A tyrosine on one of the target's helices lies in the middle of the site, with a phenylalanine on a neighbouring loop and a lysine one helical turn along. The target is an NADH dehydrogenase, or perhaps one domain of it, from unclassified Candidatus Gracilibacteria, and the binder is a 122-residue nanobody. Every structure and binding effect here is computed rather than measured, and may be mistaken.

Target sequence: MQKIIKVCTGKRCSEKFSGYIIKRLEADKKFYHYDENIKIEPSACMGRCENGPNVNFDDEVIGQQNPIKSSEILRKKIEEWKKSN

Starting nanobody: QVQLVESGGGLVQAGGSLRLSCAASGRDVSEYQYGWFRQAPGKERDIVAAISSSGRYTYYADSVKGRFTISRDNAKNTVYLQMNSLKPEDTAVYYCNAGRLYTESFRIIDSWGQGTQVTVSS

Computed backbone of the complex, before any changes:
């Protein structure tokens, strides 16, 4: 089952480098050999622009993201998803 | 598109400093965000620092916080990376990126420079 990651591309999130978050996550899913299991999509503003950039990691929205923070979260989620019980 | 030329790389001893420059030319260069990335041998190209088109926001990788400073001079269309307290692990080719996100189409358009080598000897 494909997981959906949504990255806020609203103006304020873009000014805080949401584009670089997207670049990092696209690279990470390939690095971990999981790129067919993850789709990265744009998202409109999630209603908390001052807490941005916001990223939805399937069904969990996390604010104040940057490329490194988002990468670490994705790594942990991939580890959990690969261990599915 | 935007054309980017990096300069300022070289060989430096650990603890030393370097200042990298990225000269931007082309259309709408002030409307782009800029980032410095680096690629060490056998590794992927990783973001080091970024500065927004307005200059209002900056980002630093944890490994360089407090040691590196990104800045931009819009009068000269140039972006700088001041690198202090250099360590051997900072050795890499450093690349400048100019990026623009078109939110309506979810398109990221970017340009890369040719890279400049930074070598930090112990």

Numbering runs sequentially along each chain, not by an antibody scheme. At the start, the target's Tyr20 meets the nanobody's framework and all three of its CDR loops. CDR2 covers the target's Phe17, while CDR3 reaches Thr9, Ile22 and Lys23. Each round alters the parent, meaning the best design so far.

Q: Do Asn97Phe and Asp110Gln, both in CDR3, raise predicted binding?

A: They don't; they lower it sharply. In the parent, Asn97 hydrogen-bonds to the target's Tyr20 and Asp110 forms a salt bridge with its Lys23. Phenylalanine's side chain cannot make that hydrogen bond, and glutamine has no charge. The variant finds no reliable placement on the target, so either loss could be responsible. The parent stays.

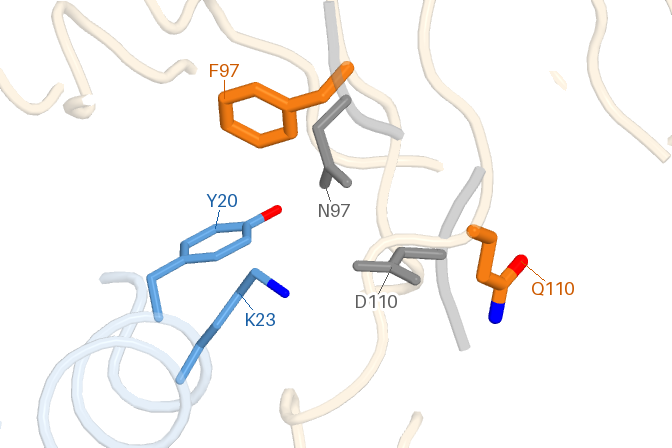
Asn97Phe and Asp110Gln beside the target's Tyr20 and Lys23, with old side chains gray, new ones orange and target residues blue. Throughout, dashed lines are the polar contacts of just the one model drawn; only those that persist from model to model count as bonds in the text.

Q: If Tyr59Asn and Phe106Gly go in, is the modelled complex more or less stable?

A: Less stable, and both are dropped. In CDR2, Tyr59 rests against the target's Phe17, Asn66 and Pro67, whereas asparagine reaches only Phe17. In CDR3, Phe106 covers the target's Thr9, Ile22, Glu41 and Pro42, while glycine merely grazes Ile22 and Pro42. Other CDR3 residues gain contacts, apparently too little to offset the two missing rings.

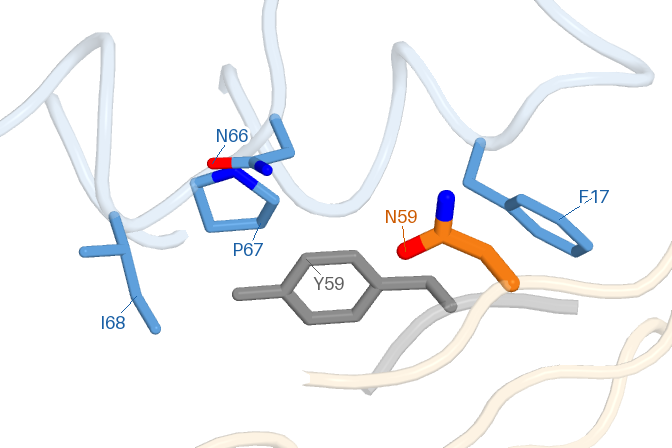
Tyr59Asn with the target's Phe17, Asn66, Pro67 and Ile68.

Q: What happens to binding with Tyr57Arg and Thr58Pro in CDR2?

A: It likely falls a long way. The parent's Tyr57 lies across the target's Glu15, Lys16 and Phe17, and Thr58 only brushes Phe17. Arginine gives up the ring, and proline may distort the backbone, but no dependable complex emerges to show which matters. Neither is kept.

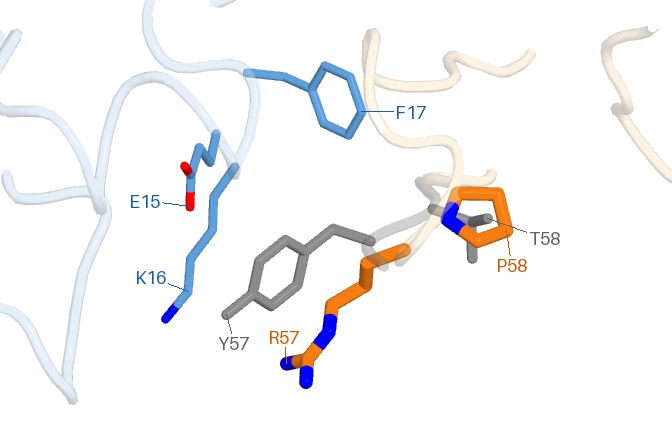
Tyr57Arg and Thr58Pro near the target's Glu15, Lys16 and Phe17.

Q: Do Tyr34Phe in CDR1 and Ile108Thr in CDR3 raise predicted binding?

A: They don't; binding is flat. Binder position 34 hardly meets the target's Tyr20 with either ring. Ile108 leans on the target's Ile22, and the smaller, more polar threonine holds no lasting contact, so that packing seems dispensable here. The parent is unchanged.

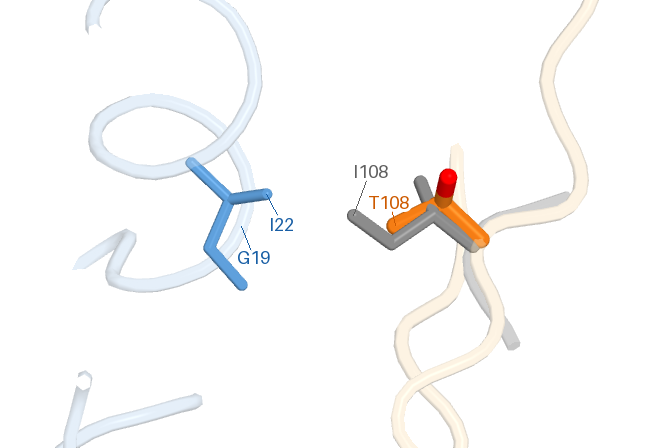
Ile108Thr beside the target's Gly19 and Ile22.

Q: With Asn97Thr and Phe106Leu, is the computed complex more or less stable?

A: Less stable. Threonine is polar, but its shorter reach may miss the hydrogen bond that Asn97 makes to the target's Tyr20. Leucine offers less surface than Phe106 to the patch around the target's Ile22 and Pro42. Both explanations are tentative, since the variant's position is uncertain, and we keep the parent.

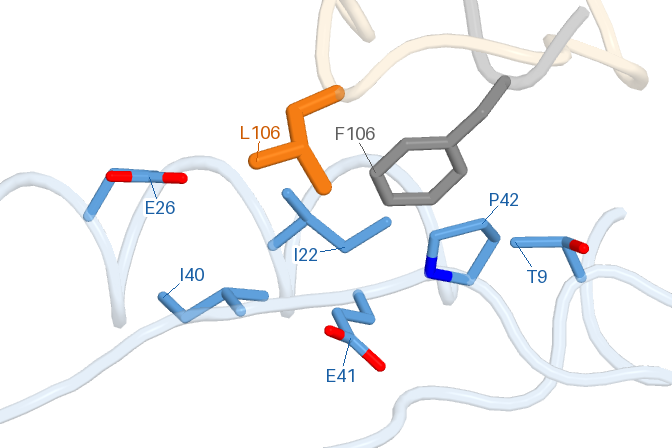
Phe106Leu, with the variant laid onto the parent's pose, near the target's Thr9, Ile22, Glu41 and Pro42.

Q: What happens to binding in the Tyr57Met, Asn97Tyr variant?

A: It likely drops steeply, and the pair is discarded. Methionine replaces the flat ring lying on the target's Glu15, Lys16 and Phe17 with a flexible chain. Tyrosine puts a large ring where the compact Asn97 meets the target's Tyr20. Crowding is plausible, though there is no trustworthy bound structure to confirm it.

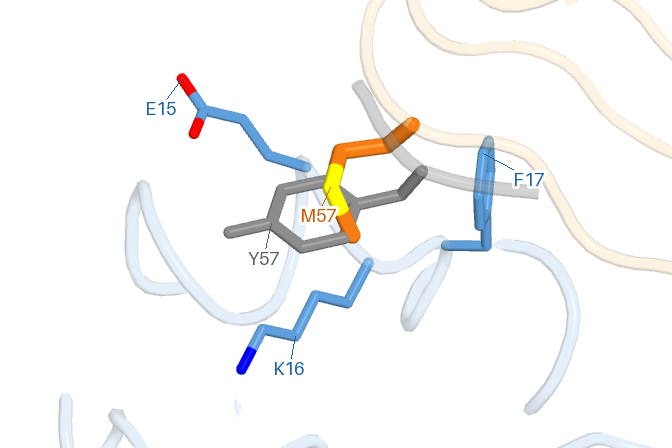
Tyr57Met with the target's Glu15, Lys16 and Phe17.

Q: Do Thr58Arg and Ile108Thr raise predicted binding?

A: They don't; it stays about level, and the parent stands. Arg58 skims the target's Phe17 just as threonine does, and Thr108 again lets go of the target's Ile22. Two level results with different partner changes suggest that this parent depends little on Ile108.

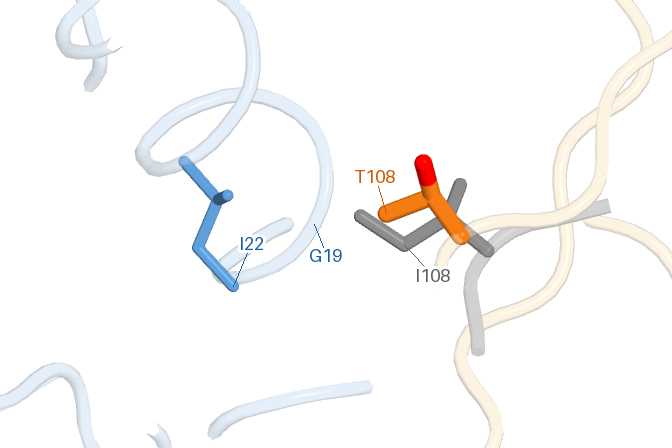
Ile108Thr near the target's Gly19 and Ile22.

Q: If Gly35Gln in CDR1 and Ser52Thr in CDR2 go in, is the modelled complex more or less stable?

A: Much less stable. The parent's Gly35 hydrogen-bonds through its backbone to the target's Tyr20, and Ser52 sits against the target's Phe17. Both changes add bulk where small residues meet aromatic rings, so lack of room is a reasonable guess. The variant cannot be placed with confidence and is set aside.

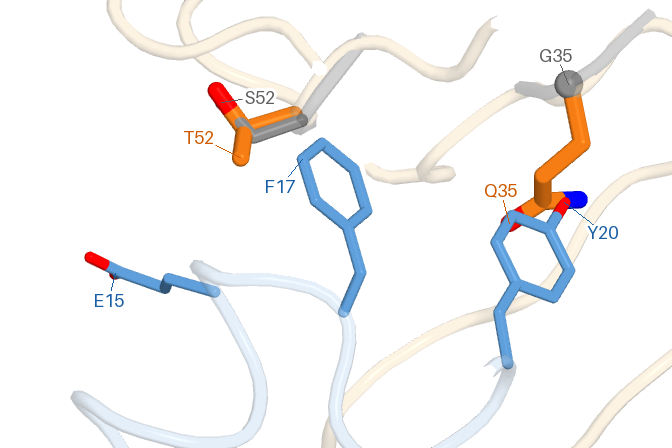
Ser52Thr and Gly35Gln, with the variant laid onto the parent's pose, by the target's Glu15, Phe17 and Tyr20.

Q: What happens to binding with Gly35Asn and Tyr57Phe?

A: It likely goes far down. Phenylalanine keeps the ring that faces the target's Glu15, Lys16 and Phe17, losing only a hydroxyl. Asparagine adds a side chain right beside the target's Tyr20. That makes position 35 the stronger suspect, but the pair is not separated and yields no clear binding mode. The parent remains.

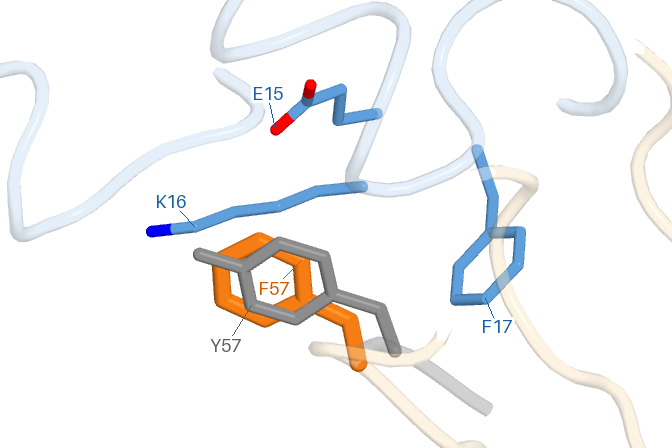
Tyr57Phe against the target's Glu15, Lys16 and Phe17.

Q: Do Gly35Gln and Ser52Arg raise predicted binding?

A: They don't; they lower it greatly, and neither is retained. A long, charged arginine replaces the serine at the target's Phe17, and again no convincing complex forms. Threonine or arginine at binder position 52 gives much the same result, which points toward the shared glutamine near the target's Tyr20 without clearing either partner.

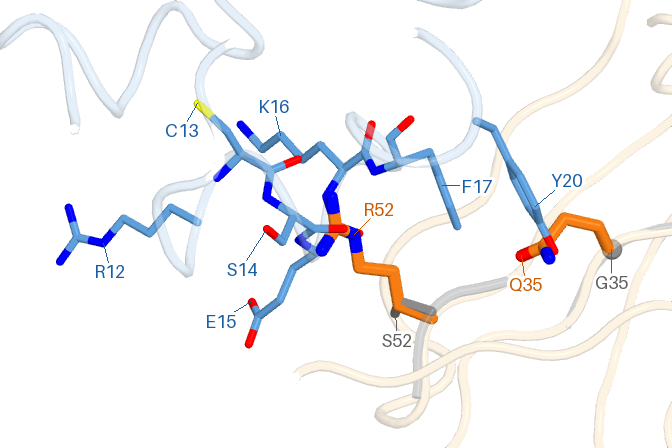
Ser52Arg and Gly35Gln, with the variant laid onto the parent's pose, near the target's Glu15, Lys16, Phe17 and Tyr20.

Q: With Phe106Gly and Asp110Glu, is the computed complex more or less stable?

A: About equally stable, so the parent holds. Gly106 gives up the ring's patch except for a faint touch on the target's Pro42, while Glu110 preserves the salt bridge to the target's Lys23. Either the ring contributes less than its contacts suggest, or glutamate makes up the difference.

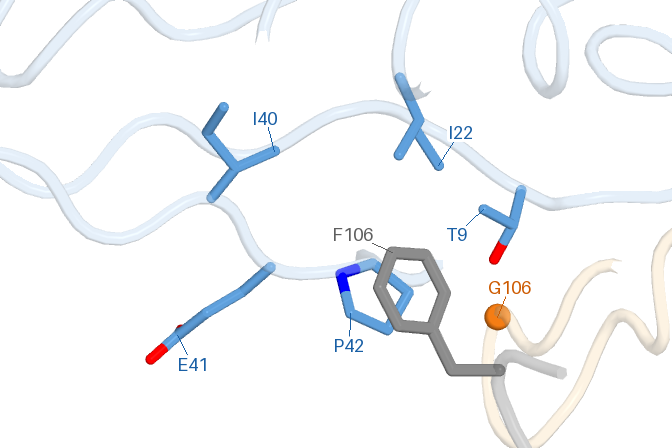
Phe106Gly with the target's Thr9, Ile22, Glu41 and Pro42.

Q: What happens to binding with Gly99Leu and Asp110Glu in CDR3?

A: It likely rises a great deal, and this variant becomes the parent. Gly99 scarcely reaches the target's Tyr20, but leucine packs against both Tyr20 and Gly19, where the helix has no side chain in the way. The longer Glu110 lies along the target's Lys23 as well as pairing with its charge. The binder's Gln33 shifts from Tyr20 to the target's Phe17 and hydrogen-bonds to the backbone of its Ser14. Filling space with leucine is an attractive explanation, though leucine is never tried alone.

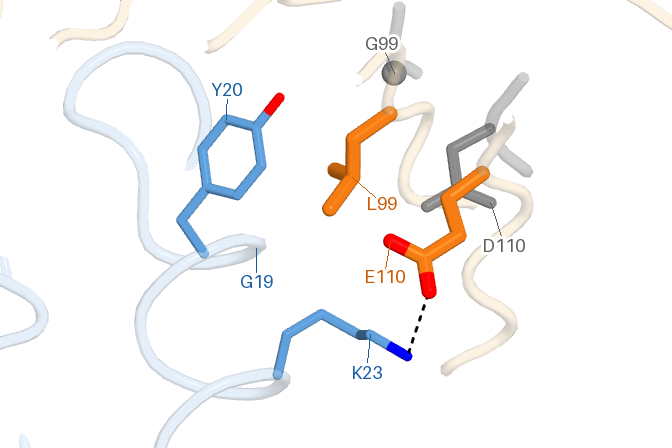
Gly99Leu and Asp110Glu with the target's Gly19, Tyr20 and Lys23.

Q: Do Ile51Ala in CDR2 and Leu99Phe raise predicted binding?

A: They don't; they cut it sharply, and the parent is kept. Binder position 51 is marginal to the target's Phe17 either way. Phe99 keeps the target's Gly19 and Tyr20 and adds Lys23, but the binder's Asn97 loses a backbone hydrogen bond to Tyr20, its Ile108 leaves Ile22, and its Glu110 stops packing against Lys23. The ring may displace its neighbours, or alanine may weaken the nanobody's own core.

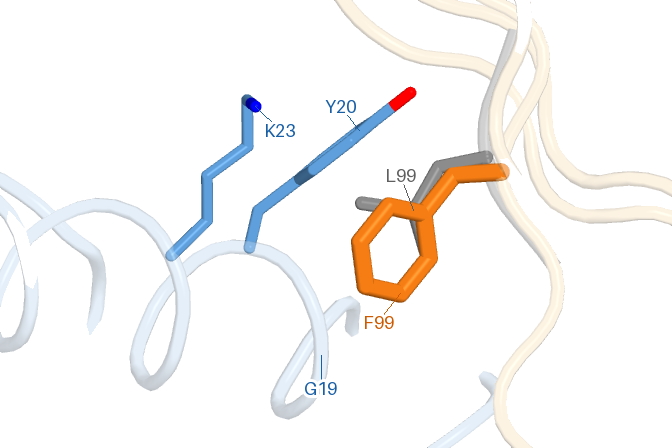
Leu99Phe against the target's Gly19, Tyr20 and Lys23.

Q: If Ser52Asp and Tyr59Arg go in, is the modelled complex more or less stable?

A: Far less stable, so both are left behind. Asp52 still touches the target's Phe17, but puts a charge against a nonpolar ring. Arg59 keeps Phe17 and hydrogen-bonds to the backbone of the target's Gln65, while losing Asn66 and Pro67. The binder's Tyr57 also slips off the target's Lys16. One new hydrogen bond seems poor compensation.

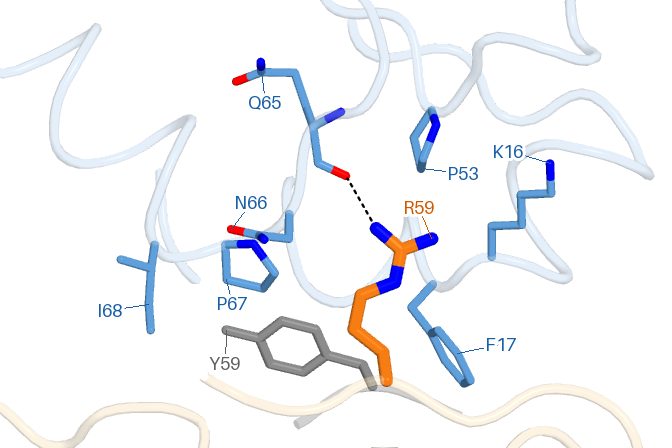
Tyr59Arg among the target's Phe17, Gln65, Asn66 and Pro67.

Q: What happens to binding with Leu101Gln and Thr103Ile in CDR3?

A: It likely stays put, as does the parent. Both original residues rest on the target's Thr9. Gln101 instead hydrogen-bonds to the target's Ser14, Ser18 and the backbone of Gly19, and Ile103 moves to its Lys11. Polar groups must shed water to pair up, which may be why the new bonds bring no net gain.

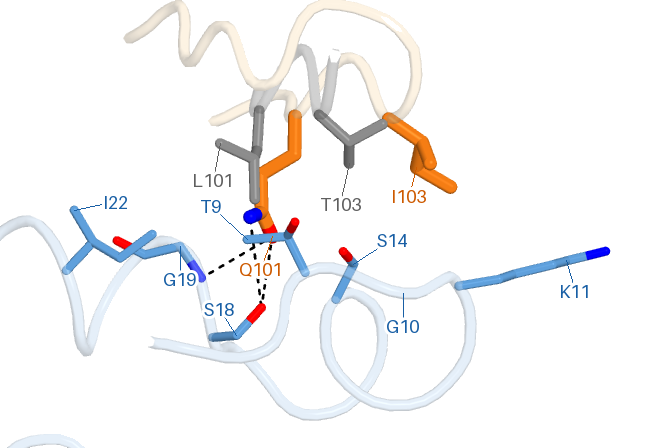
Leu101Gln and Thr103Ile near the target's Thr9, Lys11, Ser14, Ser18 and Gly19.

Q: Do Tyr34Asp and Gly35Met raise predicted binding?

A: They don't; they lower it, and are not adopted. Asp34 stays peripheral to the target's Tyr20. Met35 packs against Tyr20, but glycine's backbone hydrogen bond disappears, and the binder's Phe37, Ile47 and Ala50 all lose that ring. New contacts from the binder's Gln33 and Tyr59 do not appear to compensate. As with glutamine and asparagine, a side chain here probably takes up room that Tyr20 needs.

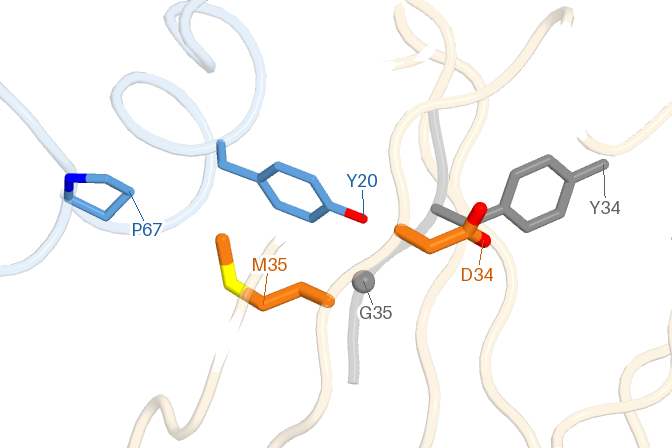
Gly35Met and Tyr34Asp with the target's Tyr20 and Pro67.

Q: With Phe106Gly and Ile108Val, is the computed complex more or less stable?

A: More stable, and both are carried forward. Gly106 only grazes the target's Ile22 and Pro42, while Val108 keeps its hold on Ile22. The binder's Leu101 gains the target's Ser18 and Gly19, and its Phe37 gains Lys23. A slimmer CDR3 may settle closer to the helix. Yet Phe106Gly also appears in a weaker variant and a level one, so its effect seems to depend on its company.

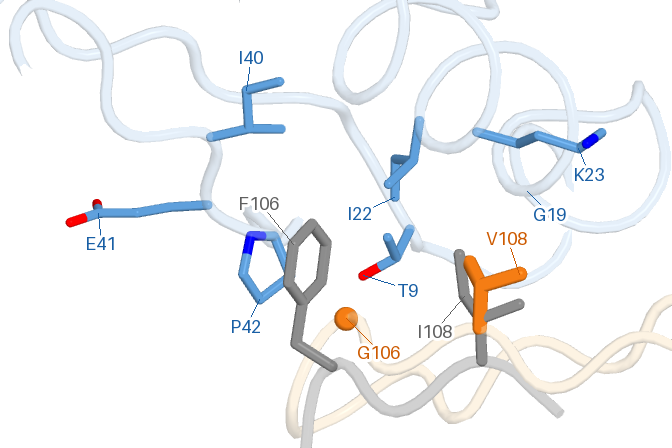
Phe106Gly and Ile108Val by the target's Thr9, Ile22, Glu41 and Pro42.

This last variant is the best overall, carrying Gly99Leu, Phe106Gly, Ile108Val and Asp110Glu. It is predicted to bind far better than the start, with a confidently modelled interface.

Final nanobody: QVQLVESGGGLVQAGGSLRLSCAASGRDVSEYQYGWFRQAPGKERDIVAAISSSGRYTYYADSVKGRFTISRDNAKNTVYLQMNSLKPEDTAVYYCNALRLYTESGRVIESWGQGTQVTVSS

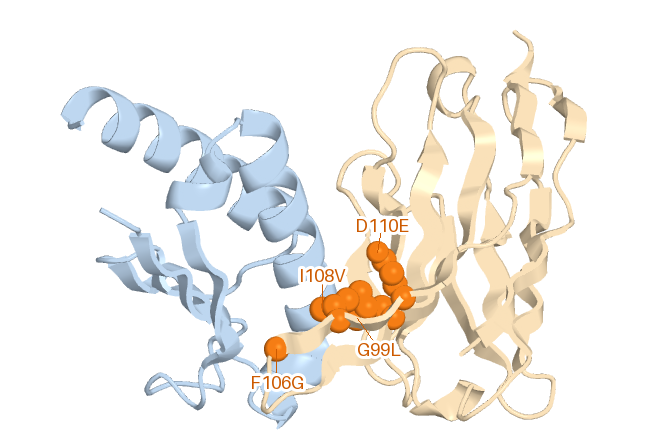
The final complex, with the target pale blue, the binder pale orange and side chains that differ from the start as orange spheres.

So what does this target want? Because the changes come in pairs, lessons about single positions are inferences. The predictions favor a close-fitting pocket for the target's Tyr20, with glycine at binder position 35, a hydrogen-bonding Asn97, and nonpolar walls from Phe37, Ile47, Ala50 and Leu99. Around the target's Phe17, they favor a small, neutral Ser52 and tyrosines at 57 and 59, with the binder's Arg56 pairing with the target's Glu15 nearby. The target's Lys23 is best served by an acid at binder position 110, with glutamate in the best design, flanked by Trp112.

The outer part of CDR3 is more forgiving: position 101 can be polar or nonpolar, 106 needs no ring, and valine suffices at 108. The predictions argue against any added side chain at 35, replacing Asn97, an aromatic ring at 99, extra bulk or charge at 52, and trading away the CDR2 tyrosines.